# Side-chain replacements in a minibinder against a PemK/MazF toxin

The starting design is a 69-residue minibinder with two helices, both of which lie against its target, a type II toxin-antitoxin system PemK/MazF family toxin from a Campylobacteraceae bacterium.

Target sequence: MKRIEQGDIYLVNFGRKYNSEIGKIRPAVIVQHDMLNRTLPHVRYKGVLVVPLTTDDVITEYKITVSKRENLHKDSFIIANWICTIDYTHILFEKGRLTKLRAQEIEELKKRICALM

Starting design: SEEELIEEYDELLQGFFEAEEEFEEEMEELEENGADEDELQQQERFAIILVAIYIKKMLKAMFKLDKKS

Structure prediction before any mutation:
Amino acid sequence: MKRIEQGDIYLVNFGRKYNSEIGKIRPAVIVQHDMLNRTLPHVRYKGVLVVPLTTDDVITEYKITVSKRENLHKDSFIIANWICTIDYTHILFEKGRLTKLRAQEIEELKKRICALM
Amino acid sequence: SEEELIEEYDELLQGFFEAEEEFEEEMEELEENGADEDELQQQERFAIILVAIYIKKMLKAMFKLDKKS
Repeated sequence: MKRIEQGDIYLVNFGRKYNSEIGKIRPAVIVQHDMLNRTLPHVRYKGVLVVPLTTDDVITEYKITVSKRENLHKDSFIIANWICTIDYTHILFEKGRLTKLRAQEIEELKKRICALM
Repeated sequence: SEEELIEEYDELLQGFFEAEEEFEEEMEELEENGADEDELQQQERFAIILVAIYIKKMLKAMFKLDKKS
């Protein structure tokens, strides 16, 4: 089982979902705590909490800009209120990790998610 | 404890994936029975609300883990 870490950005196949606005395949950042990531091989339900990215400059207070870097080839936006859970097997590992958020970016994202609650 | 939070999270994931599976089954049944677009959209909106409840509970559990790390 491939190891994932909080802040990793992968391509994810969201497929047909109850919320079709997210789309089928899109970059997403893993937001769950690394303890949950480390226990994935040992749990029944391999859900991963993620937040999708978009290249559309959507006007929202929940937007965090991620400039292009590494294998993320376009400036992108994390839309915190699009947070959802996906099955680990929907992560497209064959496409490789696109990039990883810096610690300060992870903390900012967590603050935006917390504000939604 | 961390173990209690992990177990709570696993139970929430069970509920979430069961809700997704039930949604897929209901949509299949509606389509087989010739349900119109309005009936399908109503089921989709119900599922969106139910899933949002699970996501909010998962977020609360996740932030407890962050606080303890």

The binder's first helix runs past target M35 and L36 toward Y45 and Y18. The second returns from target Y18, crosses the strand bearing C84 and T85, and ends near I113, M117 and H33. Most contacts are nonpolar, with salt bridges to target K17 and K110.

All structures here are computed, and every effect on binding is a prediction drawn from them. Each trial is compared with the baseline, the best design up to that point.

## Trial 1: L65→K

Binder L65, late in the second helix, rests against target H33 and L36. With lysine here, the design ranks worse and the baseline stands. The variant cannot be placed reliably on the target, so its contacts are unknown. A charged side chain is probably a poor partner for the nonpolar L36.

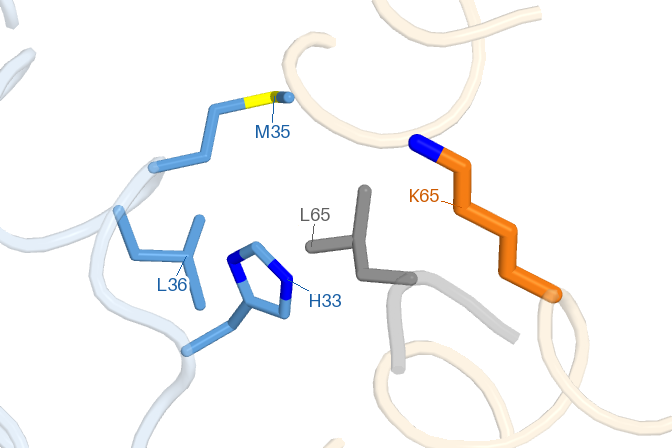
L65→K is overlaid on the earlier pose near target H33, M35 and L36, with the old side chain gray, the new one orange and target residues blue. Only one of the repeated predictions is pictured each time, with dashes for its possible hydrogen bonds; only those that persist from model to model count as bonds in the text.

## Trial 2: F63→N

Binder F63, also in the second helix, lies against target K110, I113, C114 and M117. The calculation disfavors asparagine, which is not kept. Again no dependable bound arrangement emerges. A small polar amide presumably cannot cover this largely hydrophobic patch as the aromatic ring does.

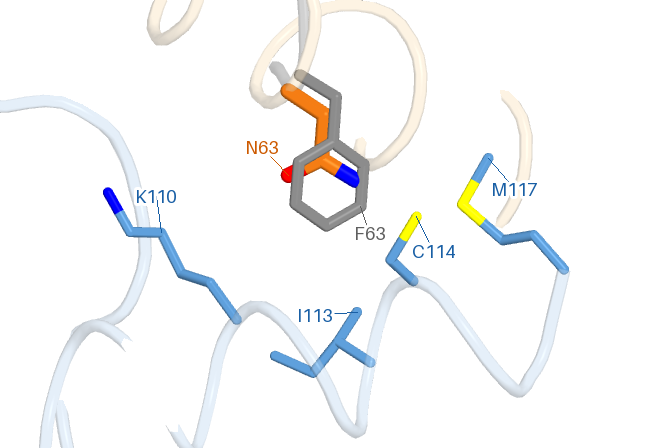
F63→N is superimposed on the earlier pose beside target K110, I113, C114 and M117.

## Trial 3: M62→Y

The neighboring binder residue, M62, contacts target Q32. The tyrosine variant scores far below the baseline and is dropped. Its position on the target is uncertain, but one plausible explanation is shape: methionine can bend into a confined space that may not admit a rigid ring.

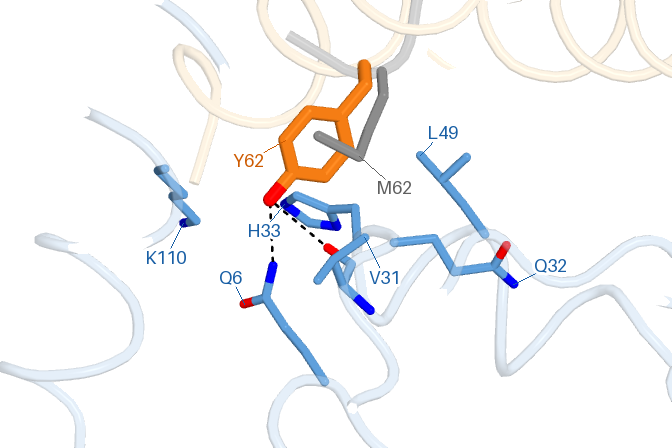
M62→Y is shown with target Q6, V31, Q32, H33, L49 and K110.

## Trial 4: E2→A

Binder E2 sits at the start of the first helix, against target M35. Alanine leaves the ranking about level, so E2 stays. The shorter side chain only grazes M35. Elsewhere, binder E20 gains a hydrogen bond to target Y18, and binder L13 loses contact with target Y45. The glutamate at this edge seems to contribute little.

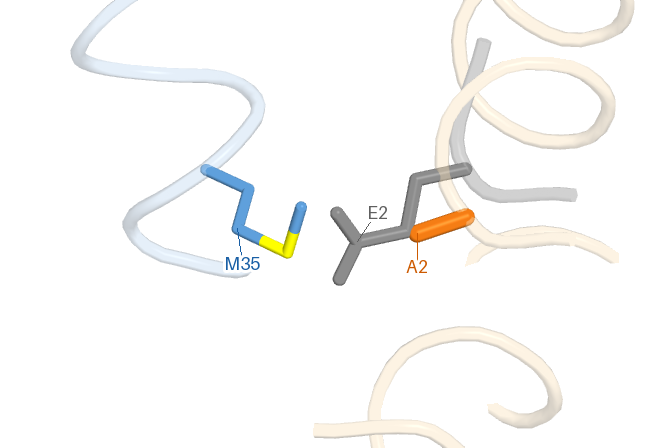
E2→A is shown beside target M35.

## Trial 5: I6→V/E44→R

Binder I6, in the first helix, touches target M35, while binder E44, in the second, touches target Y18. The double replacement outperforms the baseline in silico and takes its place.

V6 now meets target T39, R44 makes only glancing contact with Y18, and binder D10 gains a hydrogen bond to the backbone of target Y45. The smaller valine may let the first helix settle differently, but neither replacement is tested alone, so the gain belongs to the pair.

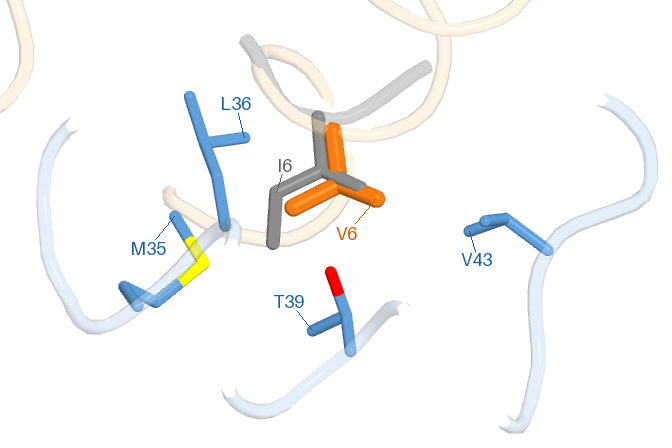
I6→V is shown with target M35, L36, T39 and V43.

## Trial 6: L13→V

Binder L13, in the first helix, lies on target Y45 and G47. Valine is predicted to boost binding and is carried forward.

V13 keeps only the Y45 contact, but its neighbors adjust. Binder V6 reaches target L36, binder Y9 hydrogen-bonds to target Q32, and binder D10 trades its backbone hydrogen bond for contact with target V43. Glycine has no side chain, so the binder faces the target's backbone at G47. A compact nonpolar residue may seat the helix better there.

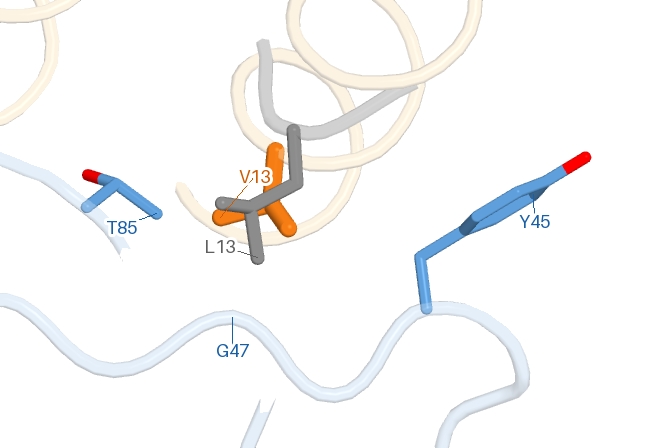
L13→V is shown with target Y45, G47 and T85.

## Trial 7: E24→N/K56→R

In the first helix, binder E24 forms a salt bridge with target K17. In the second, binder K56 just brushes target M117. Replacing both gives about the same score, and neither change is kept.

N24 has no lasting partner, R56 rests on M117, and the hydrogen bond from binder E20 to target Y18 disappears. The gains and losses may cancel, or each may simply be small.

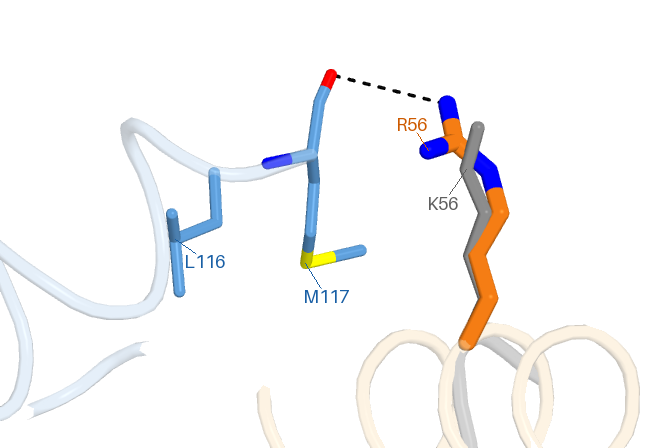
K56→R is shown with target L116 and M117.

## Trial 8: D10→L

Binder D10, in the first helix, sits against target V43. The leucine variant ranks better and becomes the baseline.

L10 contacts both T39 and V43 of the target, although binder L59 loses touch with target L49. The likely benefit is a better chemical match. Aspartate is costly to strip of water and finds no compensating charge on valine, whereas leucine can bury nonpolar surface against both residues.

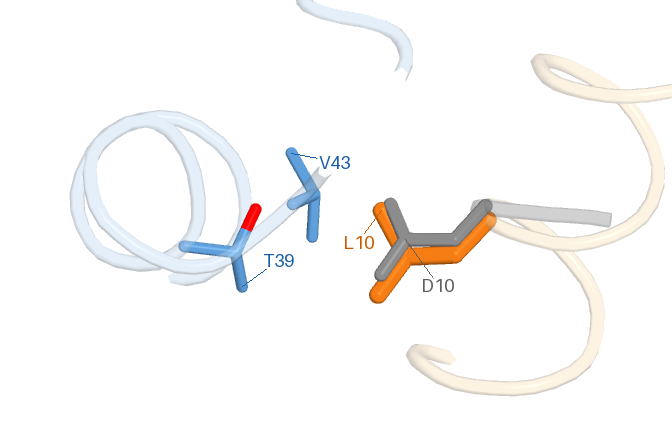
D10→L is shown with target T39 and V43.

## Trial 9: I55→V

Binder I55, in the second helix, touches the target strand residues L49, C84 and T85. Valine makes no appreciable difference to predicted binding, and isoleucine remains.

One carbon smaller, V55 only skims target L49, I83 and T85, while binder L59 regains contact with L49. This nearby leucine may make up for some of the lost packing.

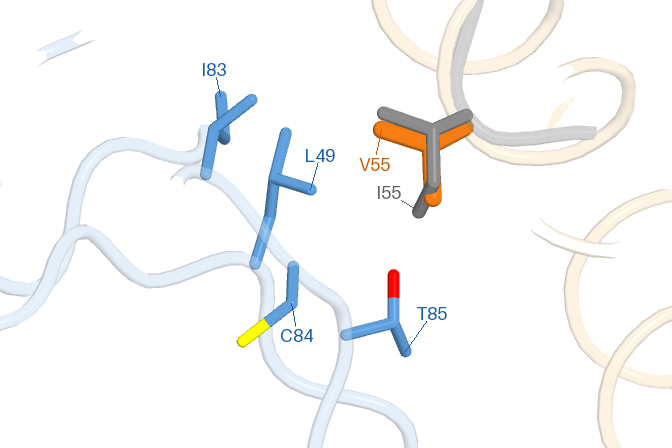
I55→V is shown with target L49, I83, C84 and T85.

## Trial 10: F16→L/M27→I/D66→E

In the first helix, binder F16 contacts target T85, and binder M27 has no consistent partner on the target. Binder D66, late in the second helix, lies against target K110 and forms a salt bridge with it. Together the three replacements score above the baseline, and all are carried forward.

L16 still contacts T85, and I27 stays clear of the target. E66 preserves the K110 interactions while adding a hydrogen bond to target Q6 and contact with target H33. Binder F17 and I55 both lose touch with T85. Glutamate's longer reach is a plausible source of the gain, but its share cannot be separated from that of the other two.

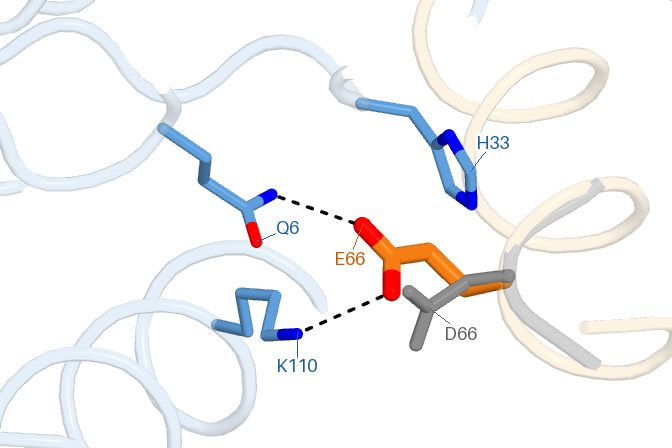
D66→E is shown with target Q6, H33 and K110.

## Trial 11: A47→K

Binder A47, in the second helix, is at the fringe of target Y18. With lysine the design ranks about the same, so the baseline is unchanged.

K47 merely brushes target K17, while target Y18 loses its hydrogen bond with binder E20 and its contact with binder V51. The position probably has enough access to solvent to accommodate a long, charged side chain.

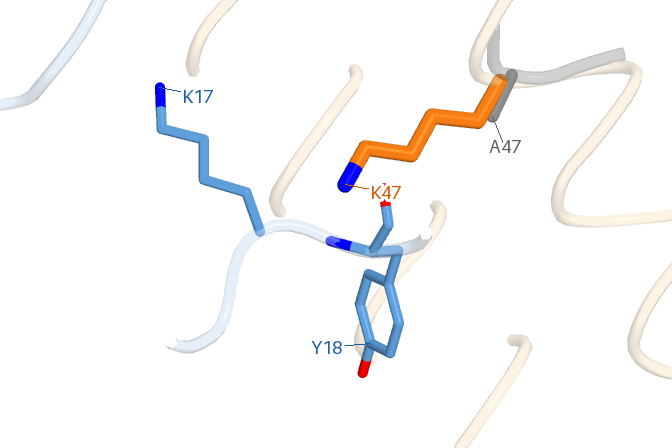
A47→K is shown with target K17 and Y18.

## Trial 12: V13→D

Binder V13 rests on target Y45. Aspartate is predicted to diminish binding sharply and is rejected.

D13 forms a hydrogen bond to the backbone of target G47, but the Y45 contact is gone. Binder F17 also parts from target G47 and D87, and binder L65 from target M35. The new hydrogen bond probably cannot repay the cost of burying a charge. Taken with the leucine and valine results, this suggests that position 13 needs to be nonpolar as well as compact.

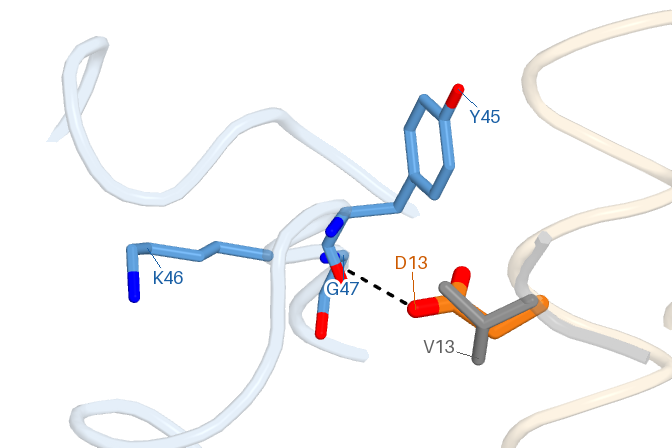
V13→D is shown with target Y45, K46 and G47.

## Trial 13: F17→E/E21→Y/S69→Y

In the first helix, binder F17 spans target Y45, G47 and D87, and binder E21 lightly touches Y45. Binder S69, at the chain's end, hydrogen-bonds to target H33. The combination underperforms by a wide margin in silico and is discarded.

E17 still touches Y45 but puts a negative charge close to target D87. Y21 finds no stable contact, and Y69 exchanges the hydrogen bond for contact with target M35, which also gains binder V6 and loses binder L65. Binder L59 picks up target L49. Charge repulsion and the missing phenyl ring are likely causes, though the tyrosines may share responsibility.

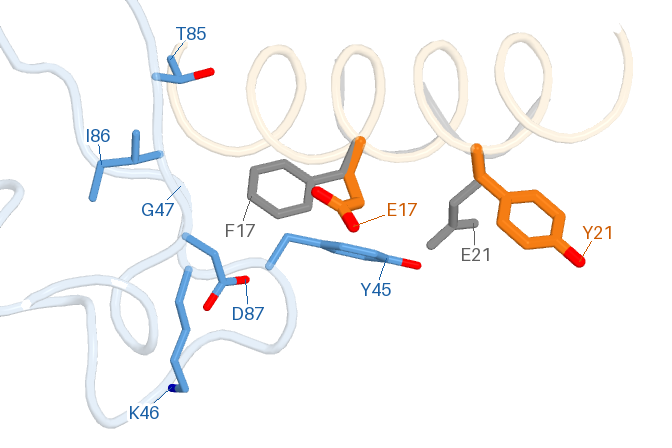
F17→E and E21→Y are shown with target Y45, K46, G47, T85, I86 and D87.

## Trial 14: L59→R

Binder L59, in the second helix, nestles among target I83, I113 and M117. Arginine is strongly disfavored by the calculation, so leucine stays. The variant yields no trustworthy model of the complex. Its long, charged side chain would probably be both crowded and poorly solvated among these hydrophobic residues.

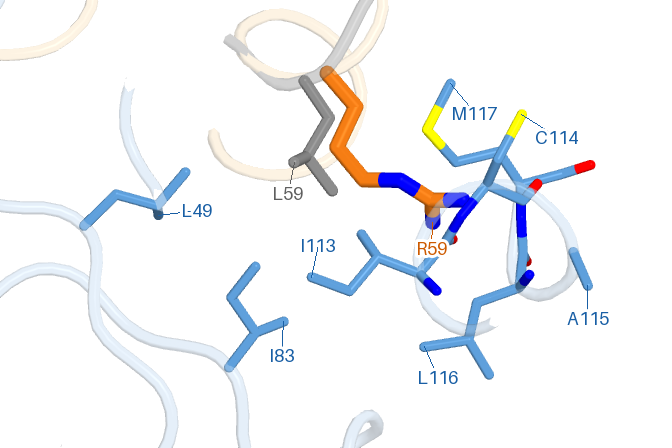
L59→R is laid over the earlier pose with target L49, I83, I113, C114, A115, L116 and M117.

## Trial 15: V6→I/F23→I

In the first helix, binder V6 touches target L36 and binder F23 touches target Y18. Placing isoleucine at both scores on a par with the baseline, which is retained.

I6 reaches target M35 as well as L36, and I23 keeps the Y18 contact. Binder E20 gains a salt bridge to target R16, while binder E24 and I27 gain contacts with target K17 and Y18, respectively. These additions bring no clear predicted benefit, for reasons the contacts do not reveal. Restoring isoleucine at position 6 without an evident penalty is further reason not to credit valine alone for trial 5.

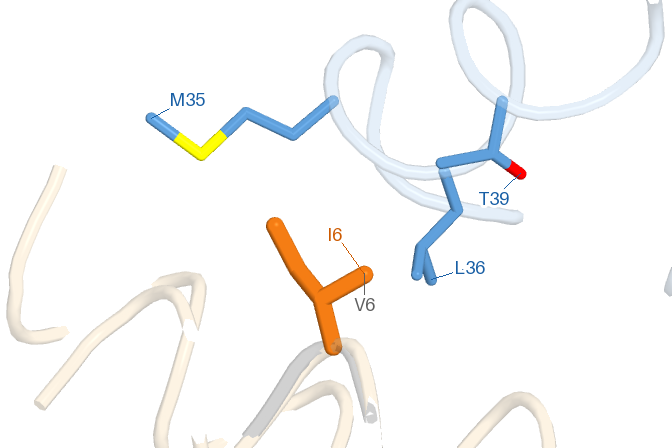
V6→I is shown with target M35, L36 and T39.

## Trial 16: I48→A

Binder I48, in the second helix, leans on target Y18. Predicted binding is essentially unchanged with alanine, and the replacement is not adopted.

A48 has no persistent contact with the target, and Y18 also loses its hydrogen bond with binder E20 and its contact with binder V51. As in trial 11, loosening the hold on this loop tyrosine costs little, which suggests that these contacts are secondary.

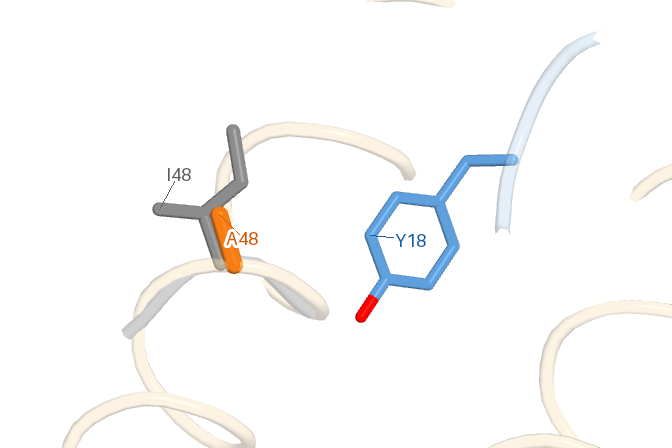
I48→A is shown beside target Y18.

## Trial 17: E28→Q

Binder E28, in the first helix, makes no regular contact with the target. The glutamine variant ranks alongside the baseline and does not displace it.

Q28 likewise stays away from the target, although binder L59 regains contact with target L49. Removing a charge outside the interface would be expected to matter little.

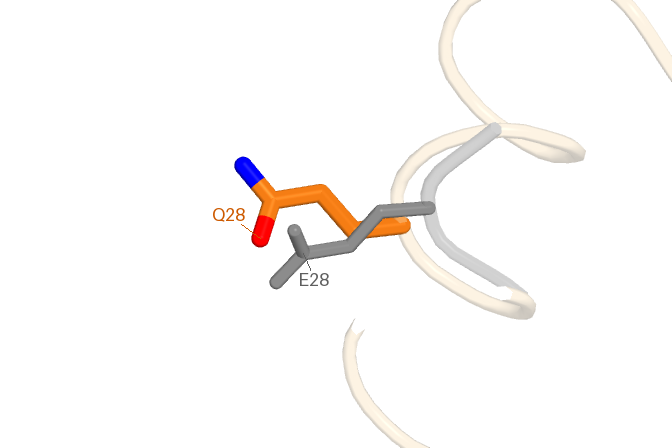
E28→Q is shown with no target residue close enough to be drawn.

## The final design

The best design overall comes from trial 10 and carries I6→V/D10→L/L13→V/F16→L/M27→I/E44→R/D66→E. It ranks far better than the starting design, and its interface is predicted with confidence.

Final design: SEEELVEEYLELVQGLFEAEEEFEEEIEELEENGADEDELQQQRRFAIILVAIYIKKMLKAMFKLEKKS

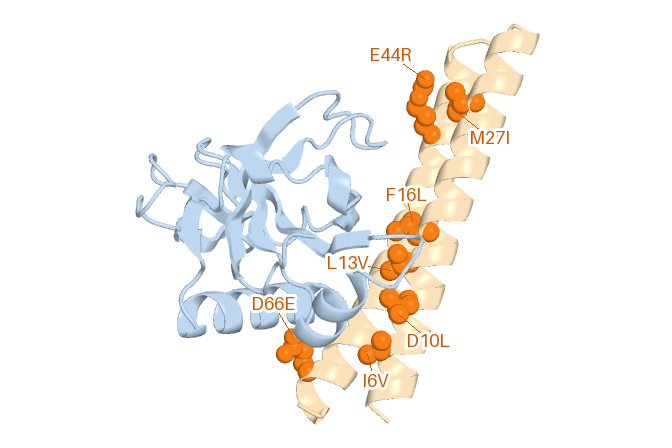
The whole final complex has the target in pale blue and the binder in pale orange, with side chains that differ from the start as orange spheres.

## What the predictions favor

On the second helix, the predictions favor hydrophobic side chains at binder positions 59, 63 and 65. Leucine at 59 meets target I83, I113 and M117, phenylalanine at 63 covers the patch around target I113 and C114, and leucine at 65 lies against target H33, M35 and L36. Flexible methionine is much preferred to tyrosine at 62, beside target Q32. Glutamate at 66 pairs with target K110 and reaches Q6, though its advantage appears only in combination.

On the first helix, the calculation favors leucine at binder position 10, against target T39 and V43, and compact valine at 13, against target Y45. Phenylalanine appears worth keeping at 17, where an acid would face target D87. Binder positions 2, 28, 47, 48 and 55 tolerate the replacements tried, with no clear gain.

The changes to avoid are those that put charged or polar groups on the target's hydrophobic patches, a rigid ring at binder position 62, or an acid at 13 or near target D87. In these models, matching each patch in size and polarity appears to matter more than accumulating contacts at the edges.